An aspartate in a loop, with a second aspartate just before it, marks the site where this antibody Fv meets its target, the minor tail protein from the Burkholderia cepacia complex.

Target sequence: MTLKTSGLDFKRFYNDSKFWHEDTYNDDVLLHVDGRVLSPDADPSGVKDNAVVEIRSGWVDNIPADVAGGADGMSLKNYFLHWQKQQSTATLVVECPREYLEAVIAAVTATGGKVQGSGQ

Starting design: VH: EVQLVESGGSVVQPGRALRLSCAASGIRLFKLATYWVRQAPGKGLEWLGYIINDDGDTYYADSVKGRFTISRDNSKNTLYLQMNSLRIEDTAVYYCAKQDNVWRRPYNTAVVWGQGTTVTVSS VL: QSVLTQPRSVSGSPGQSVTISCTGTSSDVDRLLYVSWYQQHPGKAPKFMIYDTSKRASGVPDRFSGSKSGNTASLIISGLQAEDEADYYCSSLTDDLLLVFGGGTQLTVL

The structures and binding changes here are all predicted by a computational model, and none is measured. Antibody residues carry HC (heavy chain) or LC (light chain), unprefixed residues are the target's, and numbering is sequential along each chain. Each design is built from and compared with the reference, the best design so far.

Problem 1. What follows from changing HC arginine 104 to glycine, LC tyrosine 34 to leucine and LC aspartate 95 to leucine?

Solution. Predicted affinity falls sharply. In the reference, HC Arg104 lies against Tyr14, Trp20 and Asn26, LC Tyr34 hydrogen-bonds to the Val29 backbone, and LC Asp95 forms a salt bridge with Arg36. The new side chains cannot make such polar contacts, but the model cannot place this design reliably, so the cause remains uncertain.

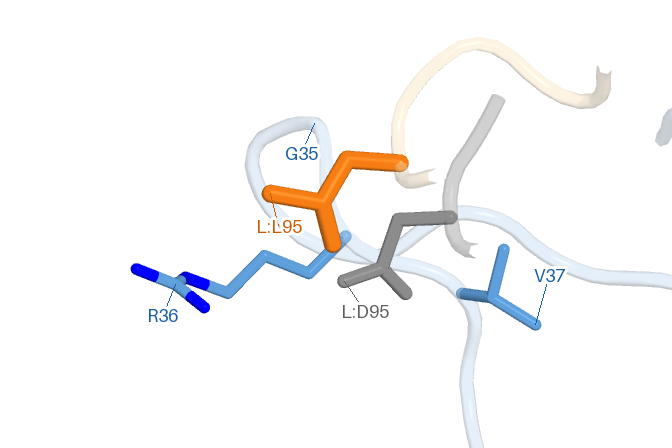
LC aspartate 95 (gray) to leucine (orange), with the target's Gly35, Arg36 and Val37 in blue. Only one of the repeated predictions is pictured each time, with dashes for its possible hydrogen bonds; only those that persist from model to model count as bonds in the text.

Problem 2. How does HC alanine 33 to asparagine fare?

Solution. It gives a predicted gain and becomes the reference. Alanine offers only a backbone hydrogen bond to Asp28, the loop aspartate. Asparagine keeps it, rests against Asp28, and adds hydrogen bonds to that residue's backbone and to Ser57. A short amide, both donor and acceptor, seems well matched to this polar spot.

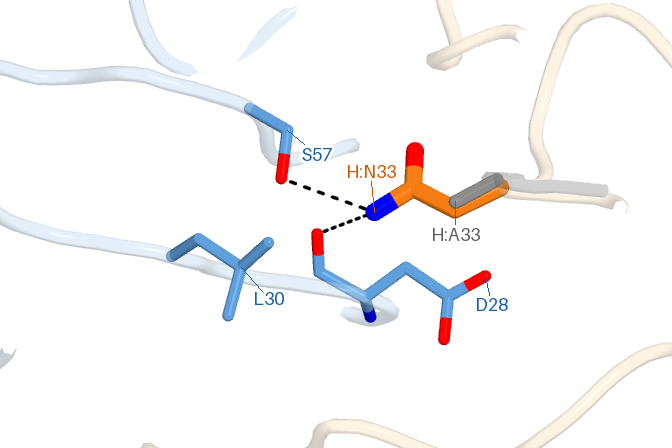
HC alanine 33 to asparagine, beside Asp28, Leu30 and Ser57.

Problem 3. What about HC aspartate 54 to glycine, HC aspartate 100 to serine and HC proline 106 to glycine?

Solution. Predicted affinity rises, and all three carry forward. HC Gly54 gives up bonds to Ser75 and Lys77, but HC Ser100 removes a negative charge near Asp27 and Asp28. Around HC Gly106, HC Arg105 and HC Asn108 gain backbone hydrogen bonds to Asn26 and Asp27, respectively. Less repulsion and a more flexible loop are both plausible causes, though neither is isolated.

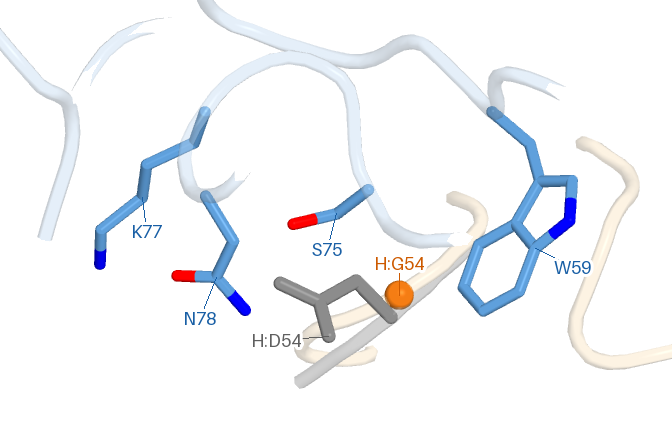
HC aspartate 54 to glycine, near Trp59, Ser75 and Lys77.

Problem 4. What do HC isoleucine 52 to valine, HC glycine 106 to leucine and LC leucine 97 to proline do together?

Solution. They bring a predicted loss. HC Val52 still meets Ser57, but LC Pro97 loses leucine's contacts with His32 and Arg56. HC Leu106 finds no lasting partner, and the two recently gained backbone bonds around it disappear. Either loss could contribute.

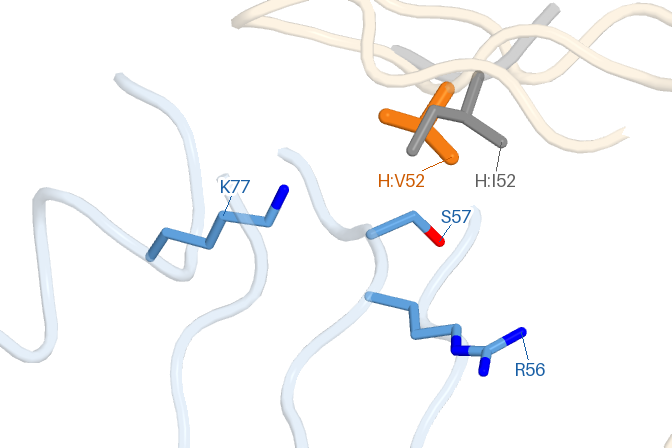
HC isoleucine 52 to valine, near Arg56, Ser57 and Lys77.

Problem 5. How does HC asparagine 33 to methionine compare?

Solution. Predicted affinity is lower. Methionine reaches Leu30 but forfeits the hydrogen bonds to Ser57 and the Asp28 backbone, and three bonds to Asn26 and Asp27 vanish elsewhere. Added hydrophobic contact apparently cannot replace this polar network.

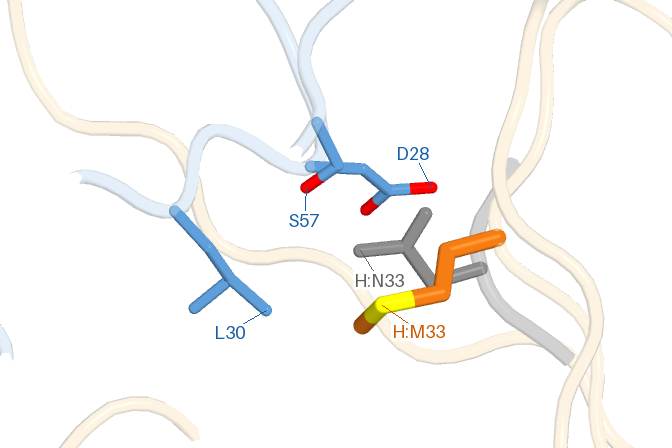
HC asparagine 33 to methionine, beside Asp28, Leu30 and Ser57.

Problem 6. What comes of HC aspartate 55 to glutamate, HC asparagine 101 to glycine and HC tyrosine 107 to tryptophan?

Solution. The predicted loss is large. HC Glu55 keeps the Lys77 salt bridge, and HC Trp107 stays against Tyr25. HC Gly101 retains backbone bonds to Asp28 but has no side chain to rest on it, and HC Asn108 loses its backbone bond to Asp27. These modest changes do not explain so large a drop.

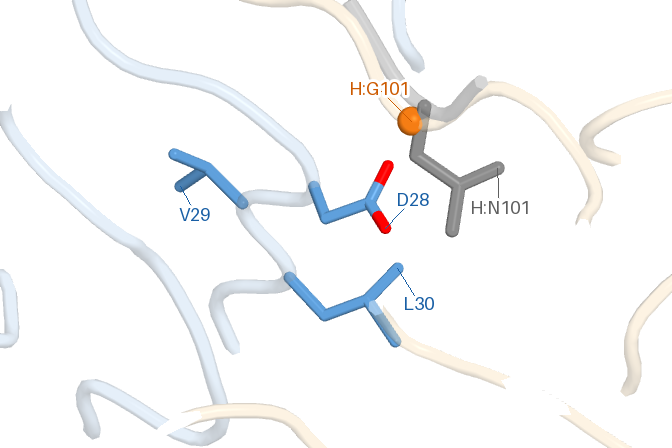
HC asparagine 101 to glycine, with Asp28, Val29 and Leu30.

Problem 7. What is the effect of HC isoleucine 52 to phenylalanine, HC asparagine 101 to histidine and LC leucine 33 to tyrosine?

Solution. Predicted affinity is higher, making this the reference. HC Phe52 and HC His101 keep their respective contacts with Ser57 and Asp28, and both rings now reach Leu30. LC Tyr33 stays on Val37 but leaves Ser39. Fuller burial of hydrophobic Leu30 may explain the gain, although no single substitution can be credited.

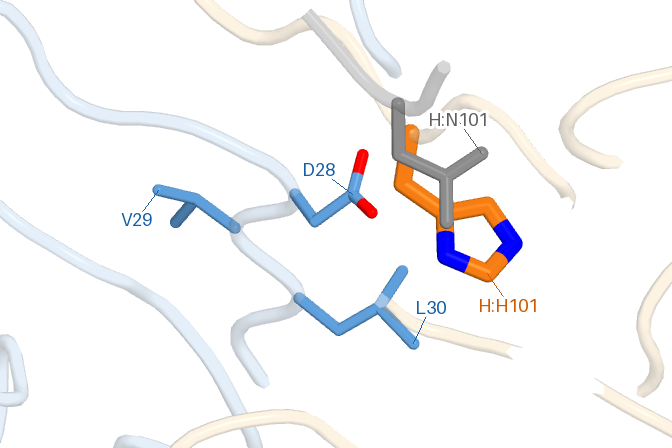
HC asparagine 101 to histidine, with Asp28, Val29 and Leu30.

Problem 8. What happens with HC arginine 105 to alanine, LC aspartate 30 to lysine and LC aspartate 95 to asparagine?

Solution. Predicted affinity is much lower. HC Ala105 loses arginine's contact with Trp20 and its bonds to the His21 and Asn26 backbones. The LC substitutions remove both salt bridges to Arg36, and the lysine brings a positive charge that may be unwelcome near it.

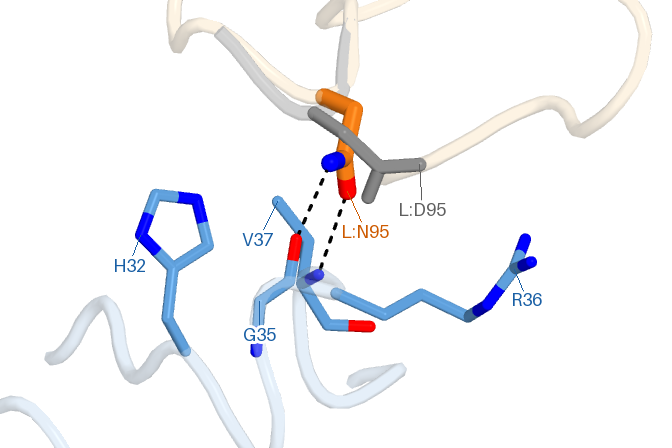
LC aspartate 95 to asparagine, near His32, Gly35, Arg36 and Val37.

Problem 9. What does LC aspartate 95 to asparagine do alone?

Solution. Predicted affinity is about unchanged, and the reference stays. Asparagine loses the salt bridge but still lies against Arg36, keeps the bonds to His32 and Val37, and adds one to the Gly35 backbone. This charge seems dispensable while LC Asp30 remains. The previous loss therefore probably reflects the other two substitutions, or removing both bridges at once.

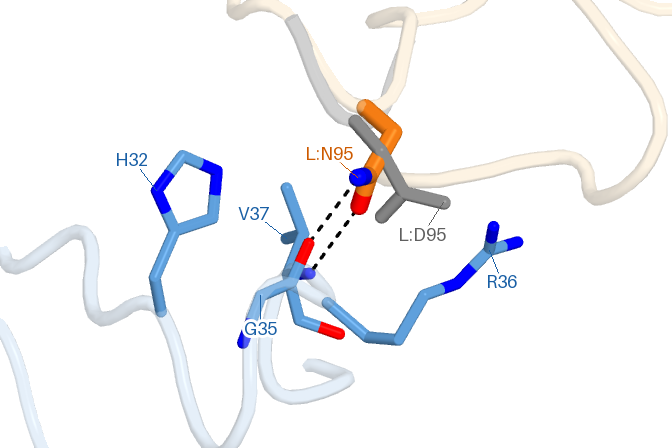
LC aspartate 95 to asparagine, with His32, Gly35, Arg36 and Val37.

Problem 10. How do HC tryptophan 103 to phenylalanine, HC arginine 105 to alanine and HC threonine 109 to serine fare?

Solution. Predicted affinity falls. HC Trp103 sits in a hydrophobic cluster of Phe10, Tyr14, Val29, Leu31, Leu38, Pro40 and Pro44, and the smaller ring misses Phe10 and Pro40. HC Ala105 again gives up the hold on Trp20, His21 and Asn26, while HC Ser109 only grazes Asp27.

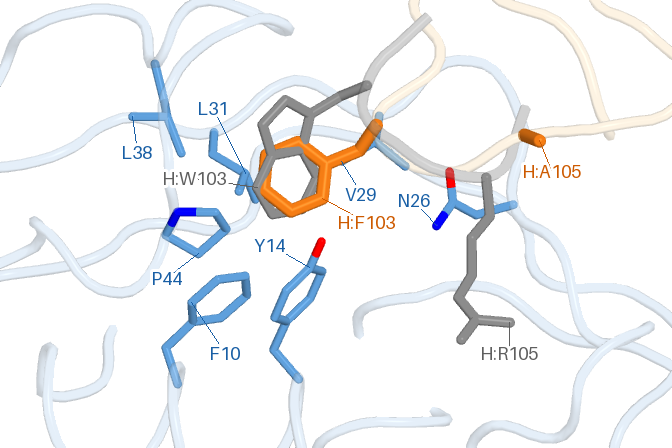
HC tryptophan 103 to phenylalanine and HC arginine 105 to alanine, with Phe10, Tyr14, Asn26 and Leu31.

Problem 11. What if HC tryptophan 103 to phenylalanine and HC threonine 109 to serine come with HC valine 102 to alanine instead?

Solution. Predicted affinity holds roughly level, so the reference remains. HC Phe103 still contacts Tyr14, Val29, Leu31 and Leu38, and either residue at HC 102 merely brushes Pro40. Phenylalanine thus appears adequate. The loss in design 10 probably stems from removing HC Arg105, unless HC Ala102 compensates here.

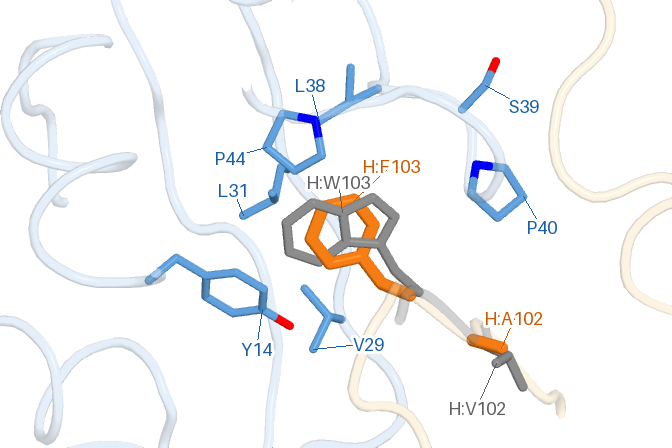
HC tryptophan 103 to phenylalanine and HC valine 102 to alanine, with Tyr14, Val29, Leu31, Leu38 and Pro40.

Problem 12. What results from HC phenylalanine 52 to proline, HC aspartate 57 to tryptophan and LC leucine 97 to tyrosine?

Solution. A large predicted loss results. HC Pro52 loses Leu30 and scarcely reaches Ser57, and HC Trp57 trades a hydrogen bond to the Met1 backbone for simple contact. LC Tyr97 adds contact with Leu30 and a bond to His32, yet does not rescue the design. Proline may also distort its loop.

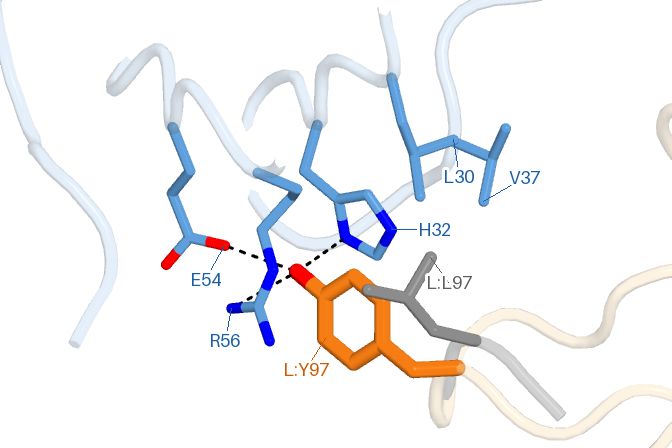
LC leucine 97 to tyrosine, near Leu30, His32 and Arg56.

Problem 13. What about HC asparagine 53 to leucine, LC aspartate 30 to tryptophan and LC tyrosine 34 to phenylalanine?

Solution. Predicted affinity falls steeply. HC Asn53 hydrogen-bonds to the backbones of Asp27, Asp28 and Gly58, whereas leucine only leans on Gly58 and Trp59. LC Trp30 loses the Arg36 salt bridge and finds no stable replacement. LC Phe34 keeps Leu30 and Pro40, so the lost polar contacts are the likelier cause.

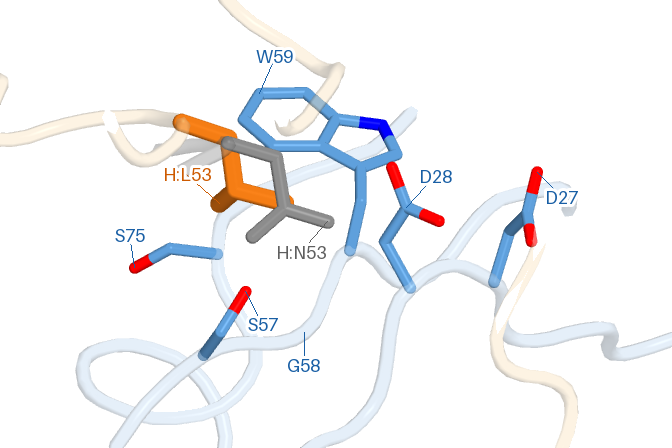
HC asparagine 53 to leucine, near Asp27, Asp28, Gly58 and Trp59.

Problem 14. How do HC phenylalanine 52 to histidine, HC serine 100 to isoleucine and LC leucine 93 to lysine affect the design?

Solution. Predicted affinity is far lower. In the reference, HC Phe52 and LC Leu93 both cover Leu30, and HC Ser100 lies beside Asp28. Polar or charged groups may suit that leucine poorly, and isoleucine may crowd the aspartate, but no dependable structure emerges to check either idea.

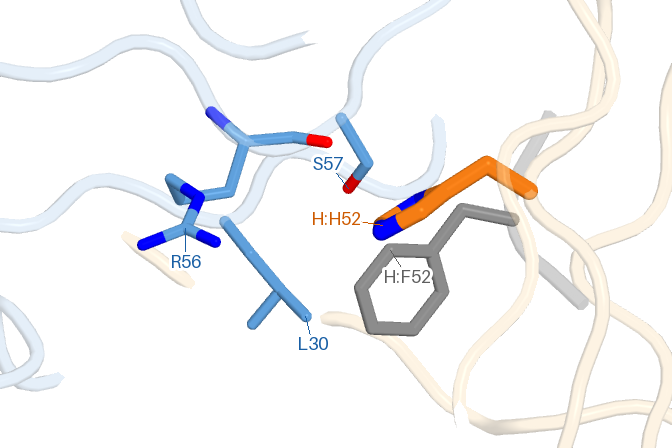
HC phenylalanine 52 to histidine, overlaid on the reference's pose, with Leu30, Arg56 and Ser57.

Design 7 is the best overall, with far higher predicted affinity than the start and a confidently modelled interface. It carries HC Asn33, HC Phe52, HC Gly54, HC Ser100, HC His101, HC Gly106 and LC Tyr33.

Final design: VH: EVQLVESGGSVVQPGRALRLSCAASGIRLFKLNTYWVRQAPGKGLEWLGYIFNGDGDTYYADSVKGRFTISRDNSKNTLYLQMNSLRIEDTAVYYCAKQSHVWRRGYNTAVVWGQGTTVTVSS VL: QSVLTQPRSVSGSPGQSVTISCTGTSSDVDRLYYVSWYQQHPGKAPKFMIYDTSKRASGVPDRFSGSKSGNTASLIISGLQAEDEADYYCSSLTDDLLLVFGGGTQLTVL

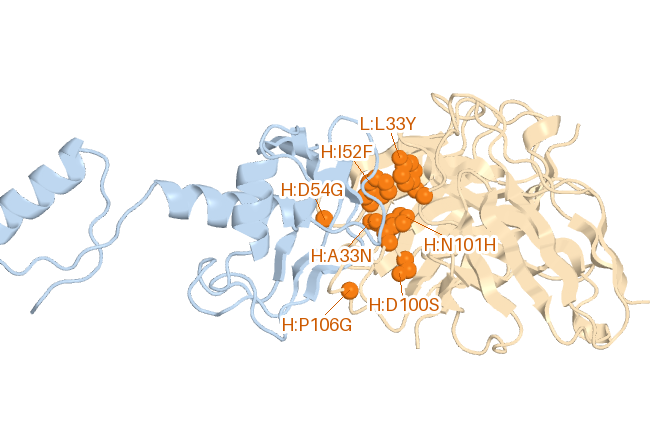
The final complex, with the target pale blue, the antibody pale orange and side chains that differ from the start as orange spheres.

The predictions favor a binder that hydrogen-bonds along Asn26 to Asp28 and covers the hydrophobic residues nearby. The clearest preference is for a short amide at HC 33. Combined substitutions also suggest asparagine at HC 53, arginine at HC 105, a small uncharged residue at HC 100 and glycine at HC 106. Leu30 appears best covered by rings at HC 52 and HC 101 together with LC Tyr34 and LC Leu93, while the cluster around Tyr14 accepts tryptophan or phenylalanine at HC 103. Arg36 seems to want an acidic partner at LC 30, with aspartate or asparagine at LC 95.

The predictions argue against trading hydrogen-bonding amides for hydrophobic side chains. Less firmly, they discourage negative charge beside Asp27 and Asp28, leaving Arg36 without a salt bridge, and proline at HC 52 or LC 97.